# Fitting a minibinder to a DUF3168 domain-containing protein

A nonpolar patch ringed by charges and exposed backbone poses a double problem: a binder must cover the patch while offering partners to the polar groups it shields from water. The site studied here, on a DUF3168 domain-containing protein, had this mixed character. All structures and effects on binding below were a prediction model's presumably reasonable guesses, not measurements.

Target sequence: MRLIRDVPSTVLRMAVFKLLKEGQTIPIHGSVPKGAKLPYITLGAATFKPLSNKDLIIWDASLNVEVWAGEDGKKQVNETLNDICALISAYGCDMELPQYRINSTQIDLVEDFPEVSTGYHGTVTILFTIQNFNKKEV

Starting binder, 64 residues: SFAEFLRDERHGLQFEVFLYFLARYAAAANGELTPEQRRRYARFLRRQARAILRNFRRWQRENQ

A model of the two together, with the target as the first chain:
């Protein structure tokens, strides 16, 4: 079993946060402030599965990206989901992670639906293959 | 040629998405963005343009 300190959770989240903040106009929050105005994006659940082969340290990761809008926000959500998918598909493998590389990205699932508490909601599930270069290249 | 470079799926996708966001931010420049947002998005677009040019020059060397 690989060392748990090599889980790329923080570095992946920071890289995705930066890409979405810089590449599109809908605000993205790490912690949603009280009274935050809709629409906004948050980073949701993530999973990390270690896949090691020979001398390579590989992670199969998933990350949910959540879009929140008001009751009449279906168009906003769909446009934002499309922007997120475009940014990840075109530039996801170019994200800079300290001591890691994104070897591939894949859009796994895109959903949108009404949400009683906030009005309208969207979710993108993104799959990543992440290679750890720490210690191995030395 | 640049047209040949763009036939590669990844190079083509990156260029198409670059143009997509360039058009979106050009349209938003009519007062929808703060000066800070404009600088941030312009920096992002410039970085992507430089990456496309760097990848094209590398492709040219490999295909000569």
């Amino acid at each position: 079993m690989r060392l748990i300190r090599d889980v790329p959770s923080t570095v992946l989240r920071m890289a995705v946060f930066k890409l979405l903040k810089e590449g599109q106009t809908i605000p993205i929050h790490g912690s949603v402030p009280k009274g935050a105005k809709l629409p906004y994006i948050t980073l949701g659940a993530a999973t990390f599965k270690p896949l090691s082969n020979k001398d390579l340290i590989i992670w199969d990761a998933s990350l949910n990206v959540e879009v929140w809008a008001g009751e009449d926000g279906k168009k906003q959500v769909n446009e934002t989901l499309n922007d997120i998918c475009a940014l990840i598909s075109a530039y996801g493998c170019d994200m800079e992670l300290p001591q890691y590389r994104i070897n591939s990205t894949q859009i796994d699932l895109v959903e949108d639906f009404p949400e009683v508490s906030t009005g309208y909601h969207g979710t993108v599930t993104i799959l990543f293959t992440i290679q750890n270069f720490n210690k191995k290249e030395v | 040629s640049f047209a040949e470079f763009l036939r590669d799926e990844r190079h083509g996708l990156q260029f198409e998405v670059f143009l997509y966001f360039l058009a979106r931010y050009a349209a938003a420049a009519n007062g929808e963005l703060t000066p800070e947002q404009r600088r941030r998005y312009a920096r992002f677009l410039r970085r992507q343009a430089r990456a496309i040019l760097r990848n094209f020059r590398r492709w040219q060397r490999e295909n000569q």

From the binder's second helix, Leu13, Gln14, Val17 and Phe21 lay along a target helix bearing Ala86, Leu87, Ala90 and Tyr91. On either side, binder Arg10 and Arg24 paired with target Asp94 and Asp83, respectively. The binder's third helix faced target Leu19 through Thr25, and its Phe44 reached both target segments.

## R10Y and Q48Y

Two tyrosines replaced binder Arg10, which had formed a salt bridge with target Asp94, and binder Gln48, which had rested against target Tyr91. Predicted binding was much weaker, so the starting design remained the current lead. Tyr10 hydrogen-bonded to target Asp94 and the Ala90 backbone, and Tyr48 still met Tyr91. Neither substitution could be blamed separately.

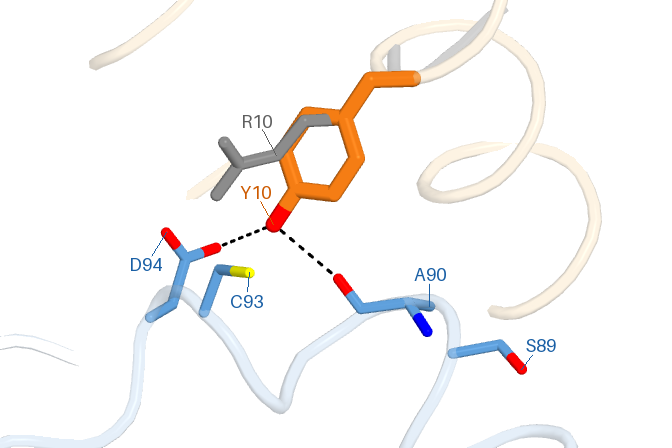
R10Y near target Ala90 and Asp94, with the old side chain gray, the new one orange and target residues blue. Throughout, dashed lines are the polar contacts of just the one model drawn; the description keeps to bonds found in a majority of the models.

## R40Y and Q48M

Binder Arg40, which had lain against target Glu22, became tyrosine, while binder Gln48, beside target Tyr91, became methionine. The pair was predicted to be damaging and was dropped. Tyr40 hydrogen-bonded to the target backbone at Lys21 and Glu22, and Met48 kept the Tyr91 contact. Binder Tyr25, however, lost its hydrogen bonds to the target backbone, which may have outweighed the gains.

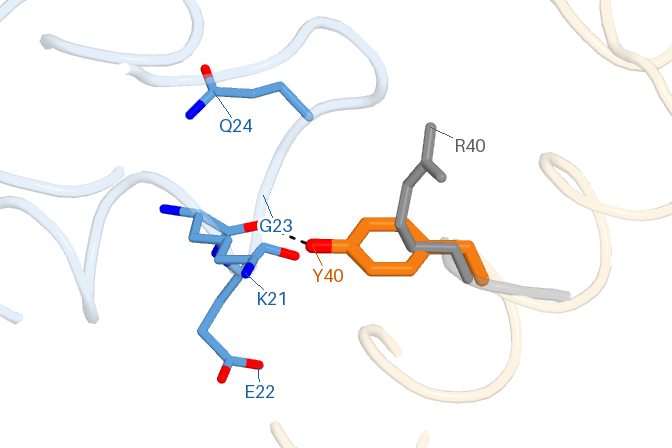
R40Y beside target Lys21 through Gln24, with the old binder laid onto the new pose.

## F21L and A28L

Leucines replaced binder Phe21, which had covered target Asp83, Ala86 and Leu87, and binder Ala28, which had no steady partner. This variant was predicted to be advantageous and became the current lead. Leu21 touched only target Leu87, and Leu28 grazed target Thr25. Binder Arg24 gained a salt bridge to target Glu79, and binder Gln37 and Arg40 reached the target backbone. The helices may have settled more comfortably, although this variant alone could not apportion the credit.

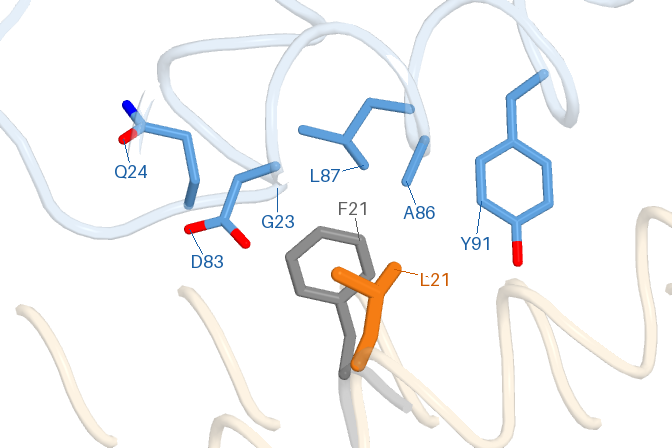
F21L near target Asp83, Ala86, Leu87 and Tyr91.

## L13A and R40D

Binder Leu13, resting on target Ser89 and Ala90, was trimmed to alanine. Binder Arg40, touching target Glu22 and the Lys21 backbone, became aspartate. Together they were predicted to destabilize the complex severely and were discarded. No reliable binding arrangement emerged. Lost nonpolar contact and repulsion from Glu22 were both plausible causes.

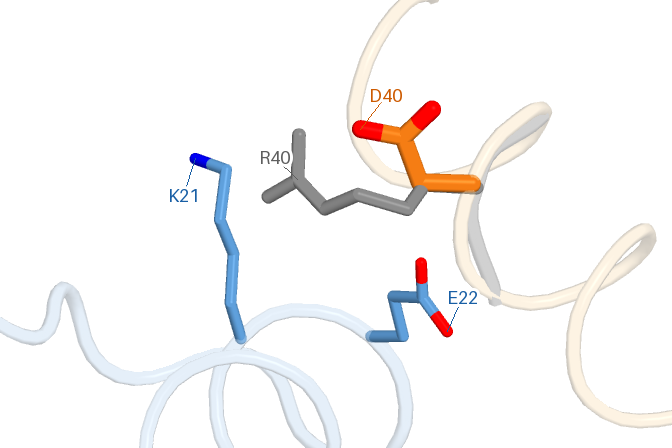
R40D with target Lys21 and Glu22.

## E16A

Alanine replaced binder Glu16, which had made no lasting contact with the target. The substitution was predicted to be harmless but brought no gain, so it was not kept. Ala16 also found no partner, suggesting that this position contributed little to the interface.

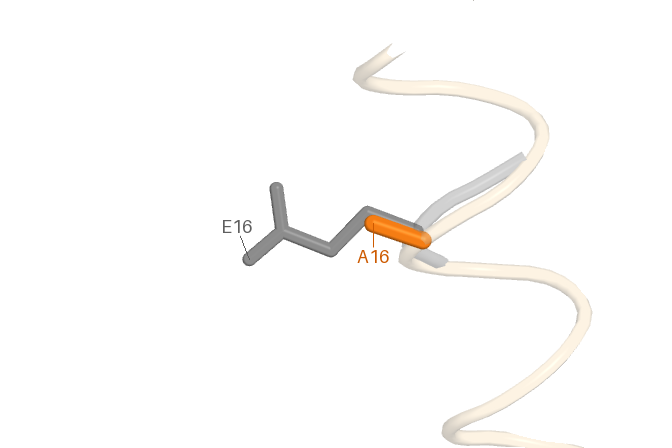
E16A, with no target residue near enough to draw.

## L21F

Binder Leu21, in contact with target Leu87, reverted to phenylalanine while binder Leu28 stayed. Predicted binding became far weaker, and leucine was retained. The ring again covered target Asp83, Ala86 and Leu87, but binder Arg24 lost target Glu79, and binder Arg40 lost its bond to the target backbone. This isolated position 21: with Leu28 present, the smaller side chain was favored, perhaps because the ring kept neighboring polar groups from their partners.

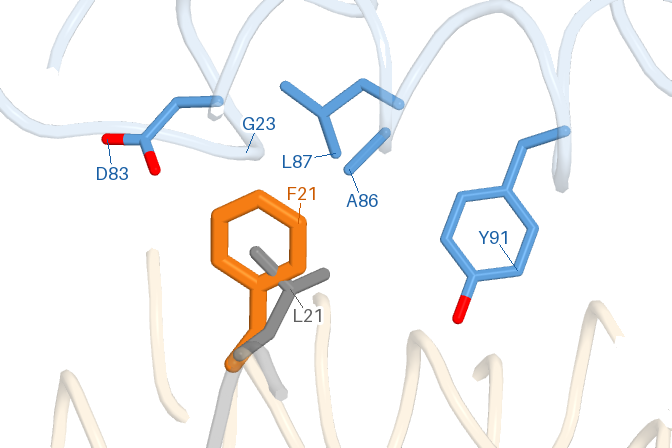
L21F against target Asp83, Ala86 and Leu87.

## L13H

Histidine took the place of binder Leu13 over target Ser89 and Ala90. It was predicted to be tolerated, leaving the current lead unchanged. His13 preserved both contacts and added a hydrogen bond to Ser89. Such a bond may yield little overall, because both partners must first give up bonds to water.

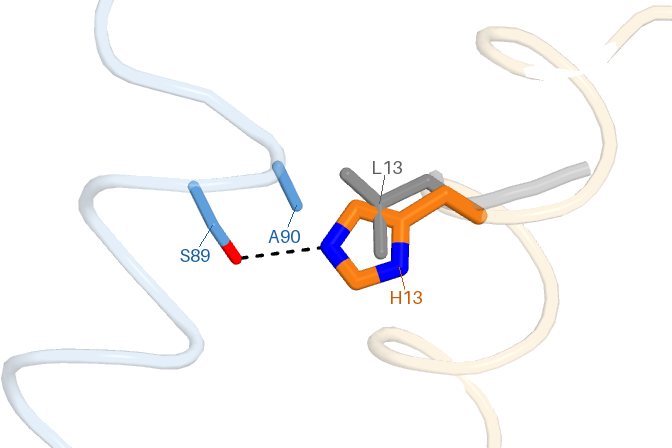
L13H beside target Ser89 and Ala90.

## R10M

Binder Arg10, the salt-bridge partner of target Asp94, became uncharged methionine. Predicted binding was about the same, and arginine stayed. Met10 only brushed target Ser89 and Ala90, while binder Leu28 and Arg40 gained contacts elsewhere. The salt bridge thus appeared dispensable, as ion pairs at an interface's edge often are.

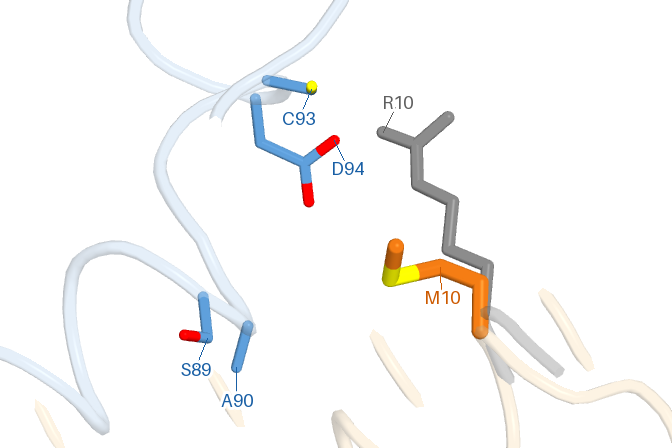
R10M near target Ser89, Ala90 and Asp94.

## Y20R

In the current lead, binder Tyr20 hydrogen-bonded to target Asn82 and Asp83 and lay against Asp83 and Ala86. Substituting arginine was predicted to be harmful, so tyrosine remained. Arg20 formed a salt bridge with Asp83 and bonded to the Asn82 backbone, but the ring's packing vanished. Binder Leu21 also lost target Leu87, and binder Arg24 lost target Glu79. The new ion pair apparently could not repay these losses.

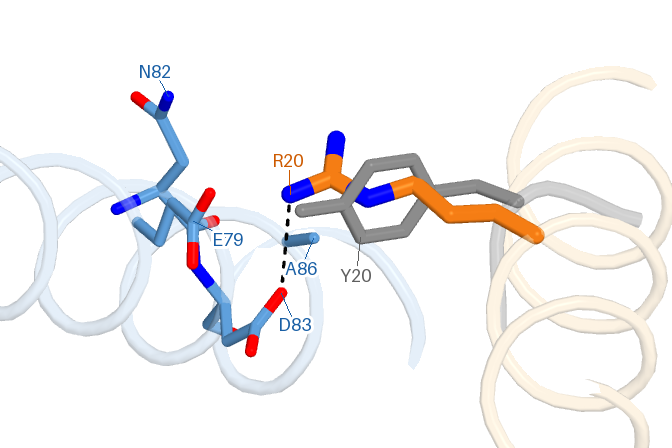
Y20R with target Glu79, Asn82, Asp83 and Ala86.

## F44I

Isoleucine replaced binder Phe44, whose ring had nestled among target Leu19, Glu22, Gly23, Leu87 and Tyr91. The variant was predicted to be highly damaging and was set aside. Ile44 reached only target Gly23 and Gln24, and the binder shifted, pulling its Val17 off target Tyr91 and its Leu21 off target Leu87. A shorter, branched side chain probably could not span the two target segments, despite being nonpolar.

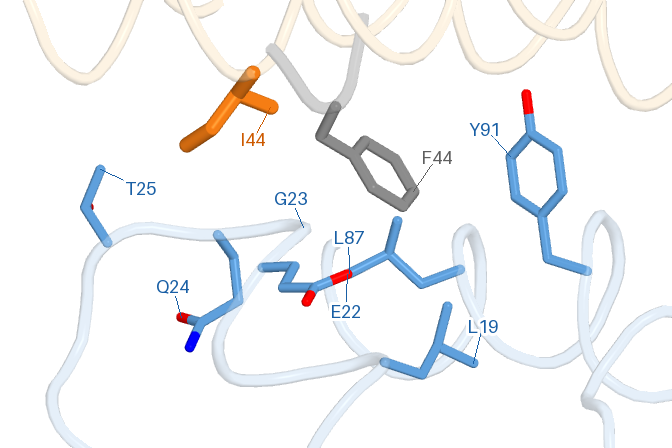
F44I among target Leu19, Gly23, Gln24, Leu87 and Tyr91.

## Q14S

Binder Gln14 had lain against target Ala90 and Tyr91, hydrogen-bonding to target Asp94 and the Ala90 backbone, while its own backbone bonded to Tyr91. With serine there, predicted binding was much weaker, and glutamine was kept. Of those interactions, only the bond from the binder's backbone survived. Serine was presumably too short to reach the other partners.

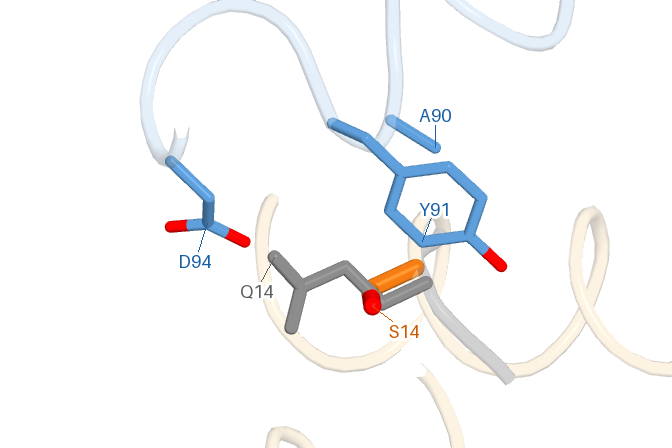
Q14S facing target Ala90, Tyr91 and Asp94.

## V17W

Binder Val17, seated against target Ala86, Ala90 and Tyr91, was enlarged to tryptophan. This was predicted to destabilize the complex greatly and was not carried forward. The binder could no longer be placed with confidence. Alanines let helices approach closely, so there was probably no room for an indole ring.

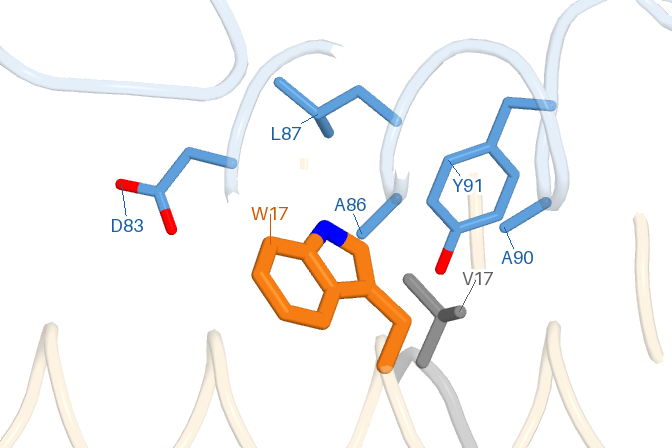
V17W with target Ala86, Leu87, Ala90 and Tyr91.

## Q14T

Threonine replaced binder Gln14, the partner of target Ala90, Tyr91 and Asp94. Predicted binding was weaker, and the current lead stood. Thr14 made only glancing contact with Ala90 and Tyr91 and formed none of the former hydrogen bonds. Together with serine, it suggested that this position needed reach as well as polarity, though the contacts did not explain why threonine cost less.

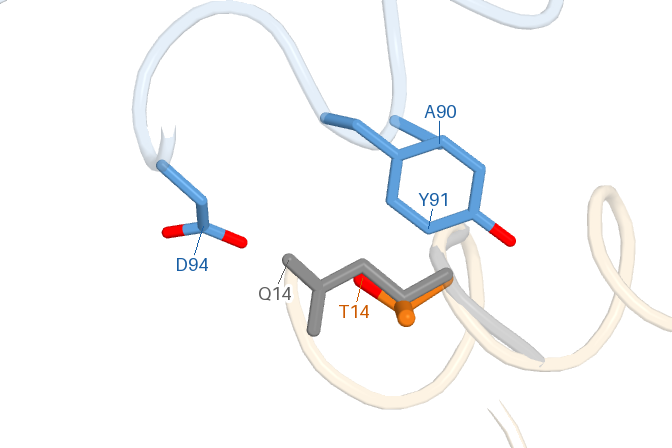
Q14T near target Ala90, Tyr91 and Asp94.

## Q48R

Binder Gln48, which had leaned on target Tyr91, became arginine. The substitution was predicted to be helpful and joined the current lead. Arg48 touched the same tyrosine, and binder Leu28 settled against target Thr25. Arginine's flat, positive end can interact favorably with an aromatic ring, but the largely unchanged contacts did not establish that as the reason.

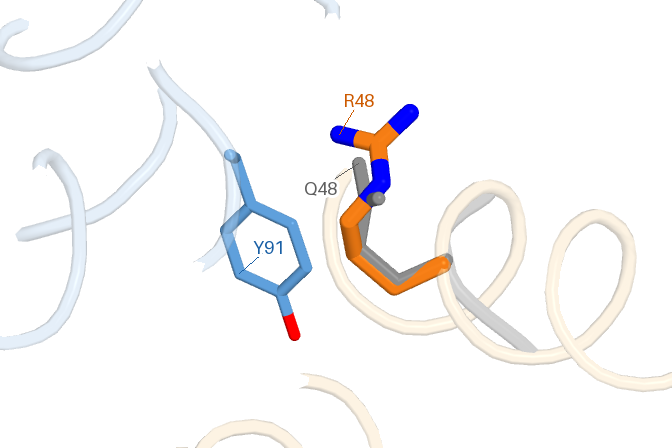
Q48R beside target Tyr91.

## F44R

Arginine replaced binder Phe44 amid target Leu19, Glu22, Gly23, Leu87 and Tyr91. Predicted to be very harmful, it was rejected. Arg44 retained only Glu22, and the hydrogen bond from the backbone of binder Phe18 to target Tyr91 disappeared. Like isoleucine, arginine seemed unable to supply the broad nonpolar face that this spot favored.

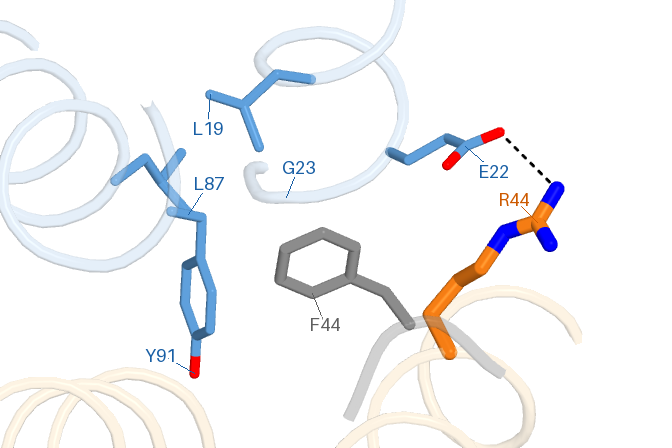
F44R among target Leu19, Glu22, Gly23, Leu87 and Tyr91.

## Y41N

Binder Tyr41, then lying over target Gly23 and Gln24, was changed to asparagine. This variant was predicted to stabilize the complex and became the current lead. Asn41 hydrogen-bonded to the target backbone at Glu22 and Gln24. Binder Tyr25 regained its bond to the target's Gly23 backbone and rested on target Gly23 and Thr25, although binder Gln37 and Arg40 gave up some contacts. A compact amide may have matched the exposed backbone while making room for Tyr25.

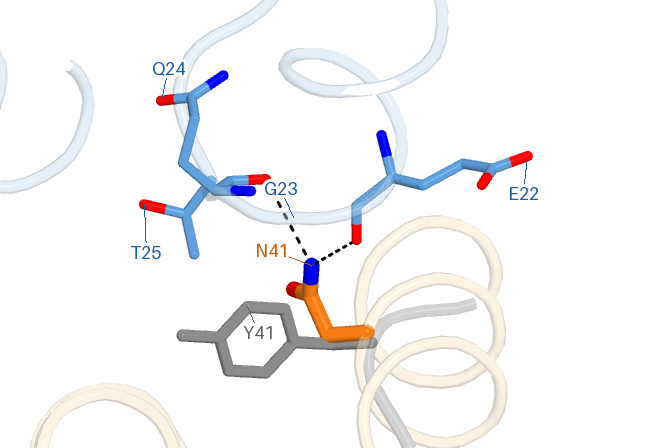
Y41N alongside target Glu22 through Thr25.

## Y25I and N41H

Binder Tyr25, which had touched target Gly23 and Thr25, became isoleucine. Binder Asn41, bonded to the target backbone at Glu22 and Gln24, became histidine. Weaker predicted binding meant that neither was kept. His41 preserved those backbone bonds, but Ile25 merely skimmed target Thr25, and binder Gln37 lost its hold on the same target segment. Losing the tyrosine may have mattered, but so may the histidine's extra bulk.

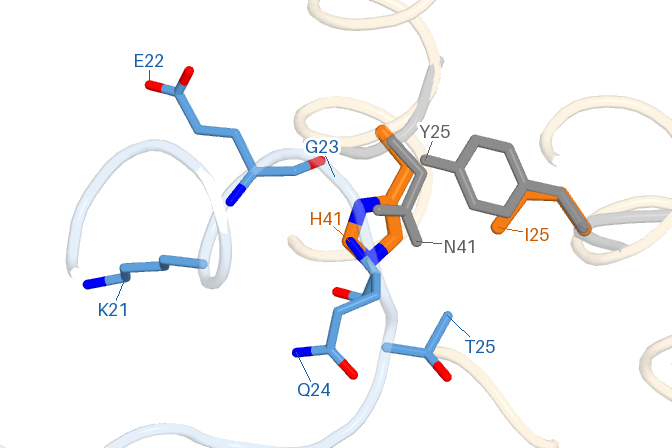
N41H and Y25I beside target Lys21 through Thr25.

## E16A in the updated lead

Binder Glu16, still without a steady target partner, was again changed to alanine. Predicted binding was essentially unchanged, and glutamate stayed. Ala16 made no stable contact either, consistent with a position outside the binding face.

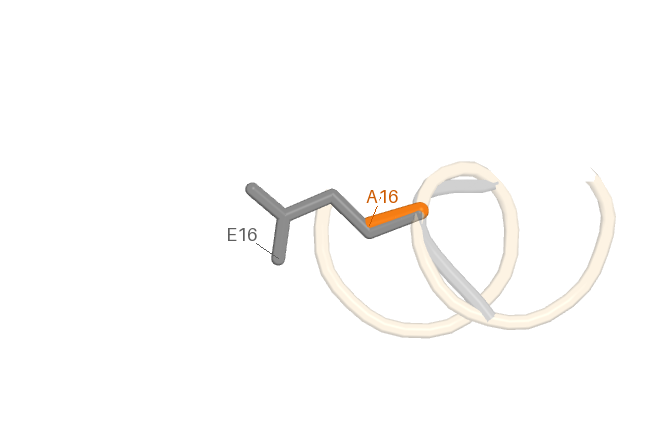
E16A, with no target residue within drawing distance.

## The resulting design

The best design carried F21L, A28L, Y41N and Q48R. Its predicted binding was much stronger than that of the starting binder, and its interface was modelled with confidence.

Final sequence: SFAEFLRDERHGLQFEVFLYLLARYAALANGELTPEQRRRNARFLRRRARAILRNFRRWQRENQ

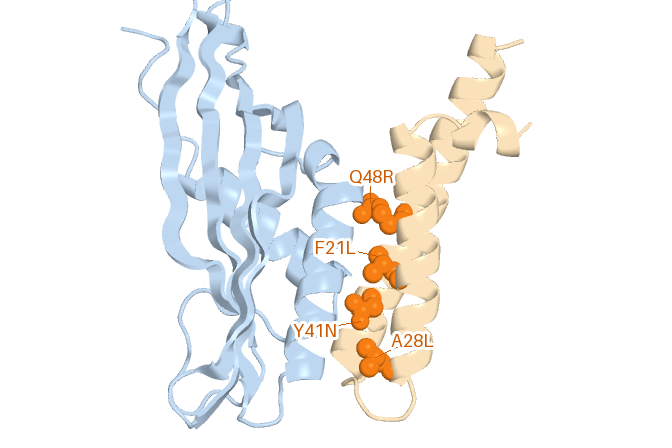
The whole final complex, with the target pale blue, the binder pale orange and the side chains changed from the start as orange spheres.

## What this target wants from a binder

The predictions favored a closely fitted core. At binder position 44, phenylalanine bridged the two target segments, and neither isoleucine nor arginine could stand in. Along the target's Ala86 to Tyr91 surface, modest aliphatic side chains, binder Val17 and Leu21, fared far better than the aromatic ones tried. Position 14 favored glutamine, long enough to reach target Asp94 and the Ala90 backbone.

Around that core, they favored binder Tyr20 over target Asp83 and Ala86, binder Arg48 against target Tyr91, and a small hydrogen-bonding side chain, binder Asn41, facing the target backbone at Glu22 and Gln24. Binder Arg24 and Tyr25 also took part in the modelled interface, although neither was tested alone. Binder positions 10, 13 and 16 accepted methionine, histidine and alanine, respectively.

The changes to avoid, by these predictions, were aromatic bulk at binder positions 17 and 21, short side chains at 14, and loss of the ring at 44 or 20, even when, as at 20, a new salt bridge came in exchange.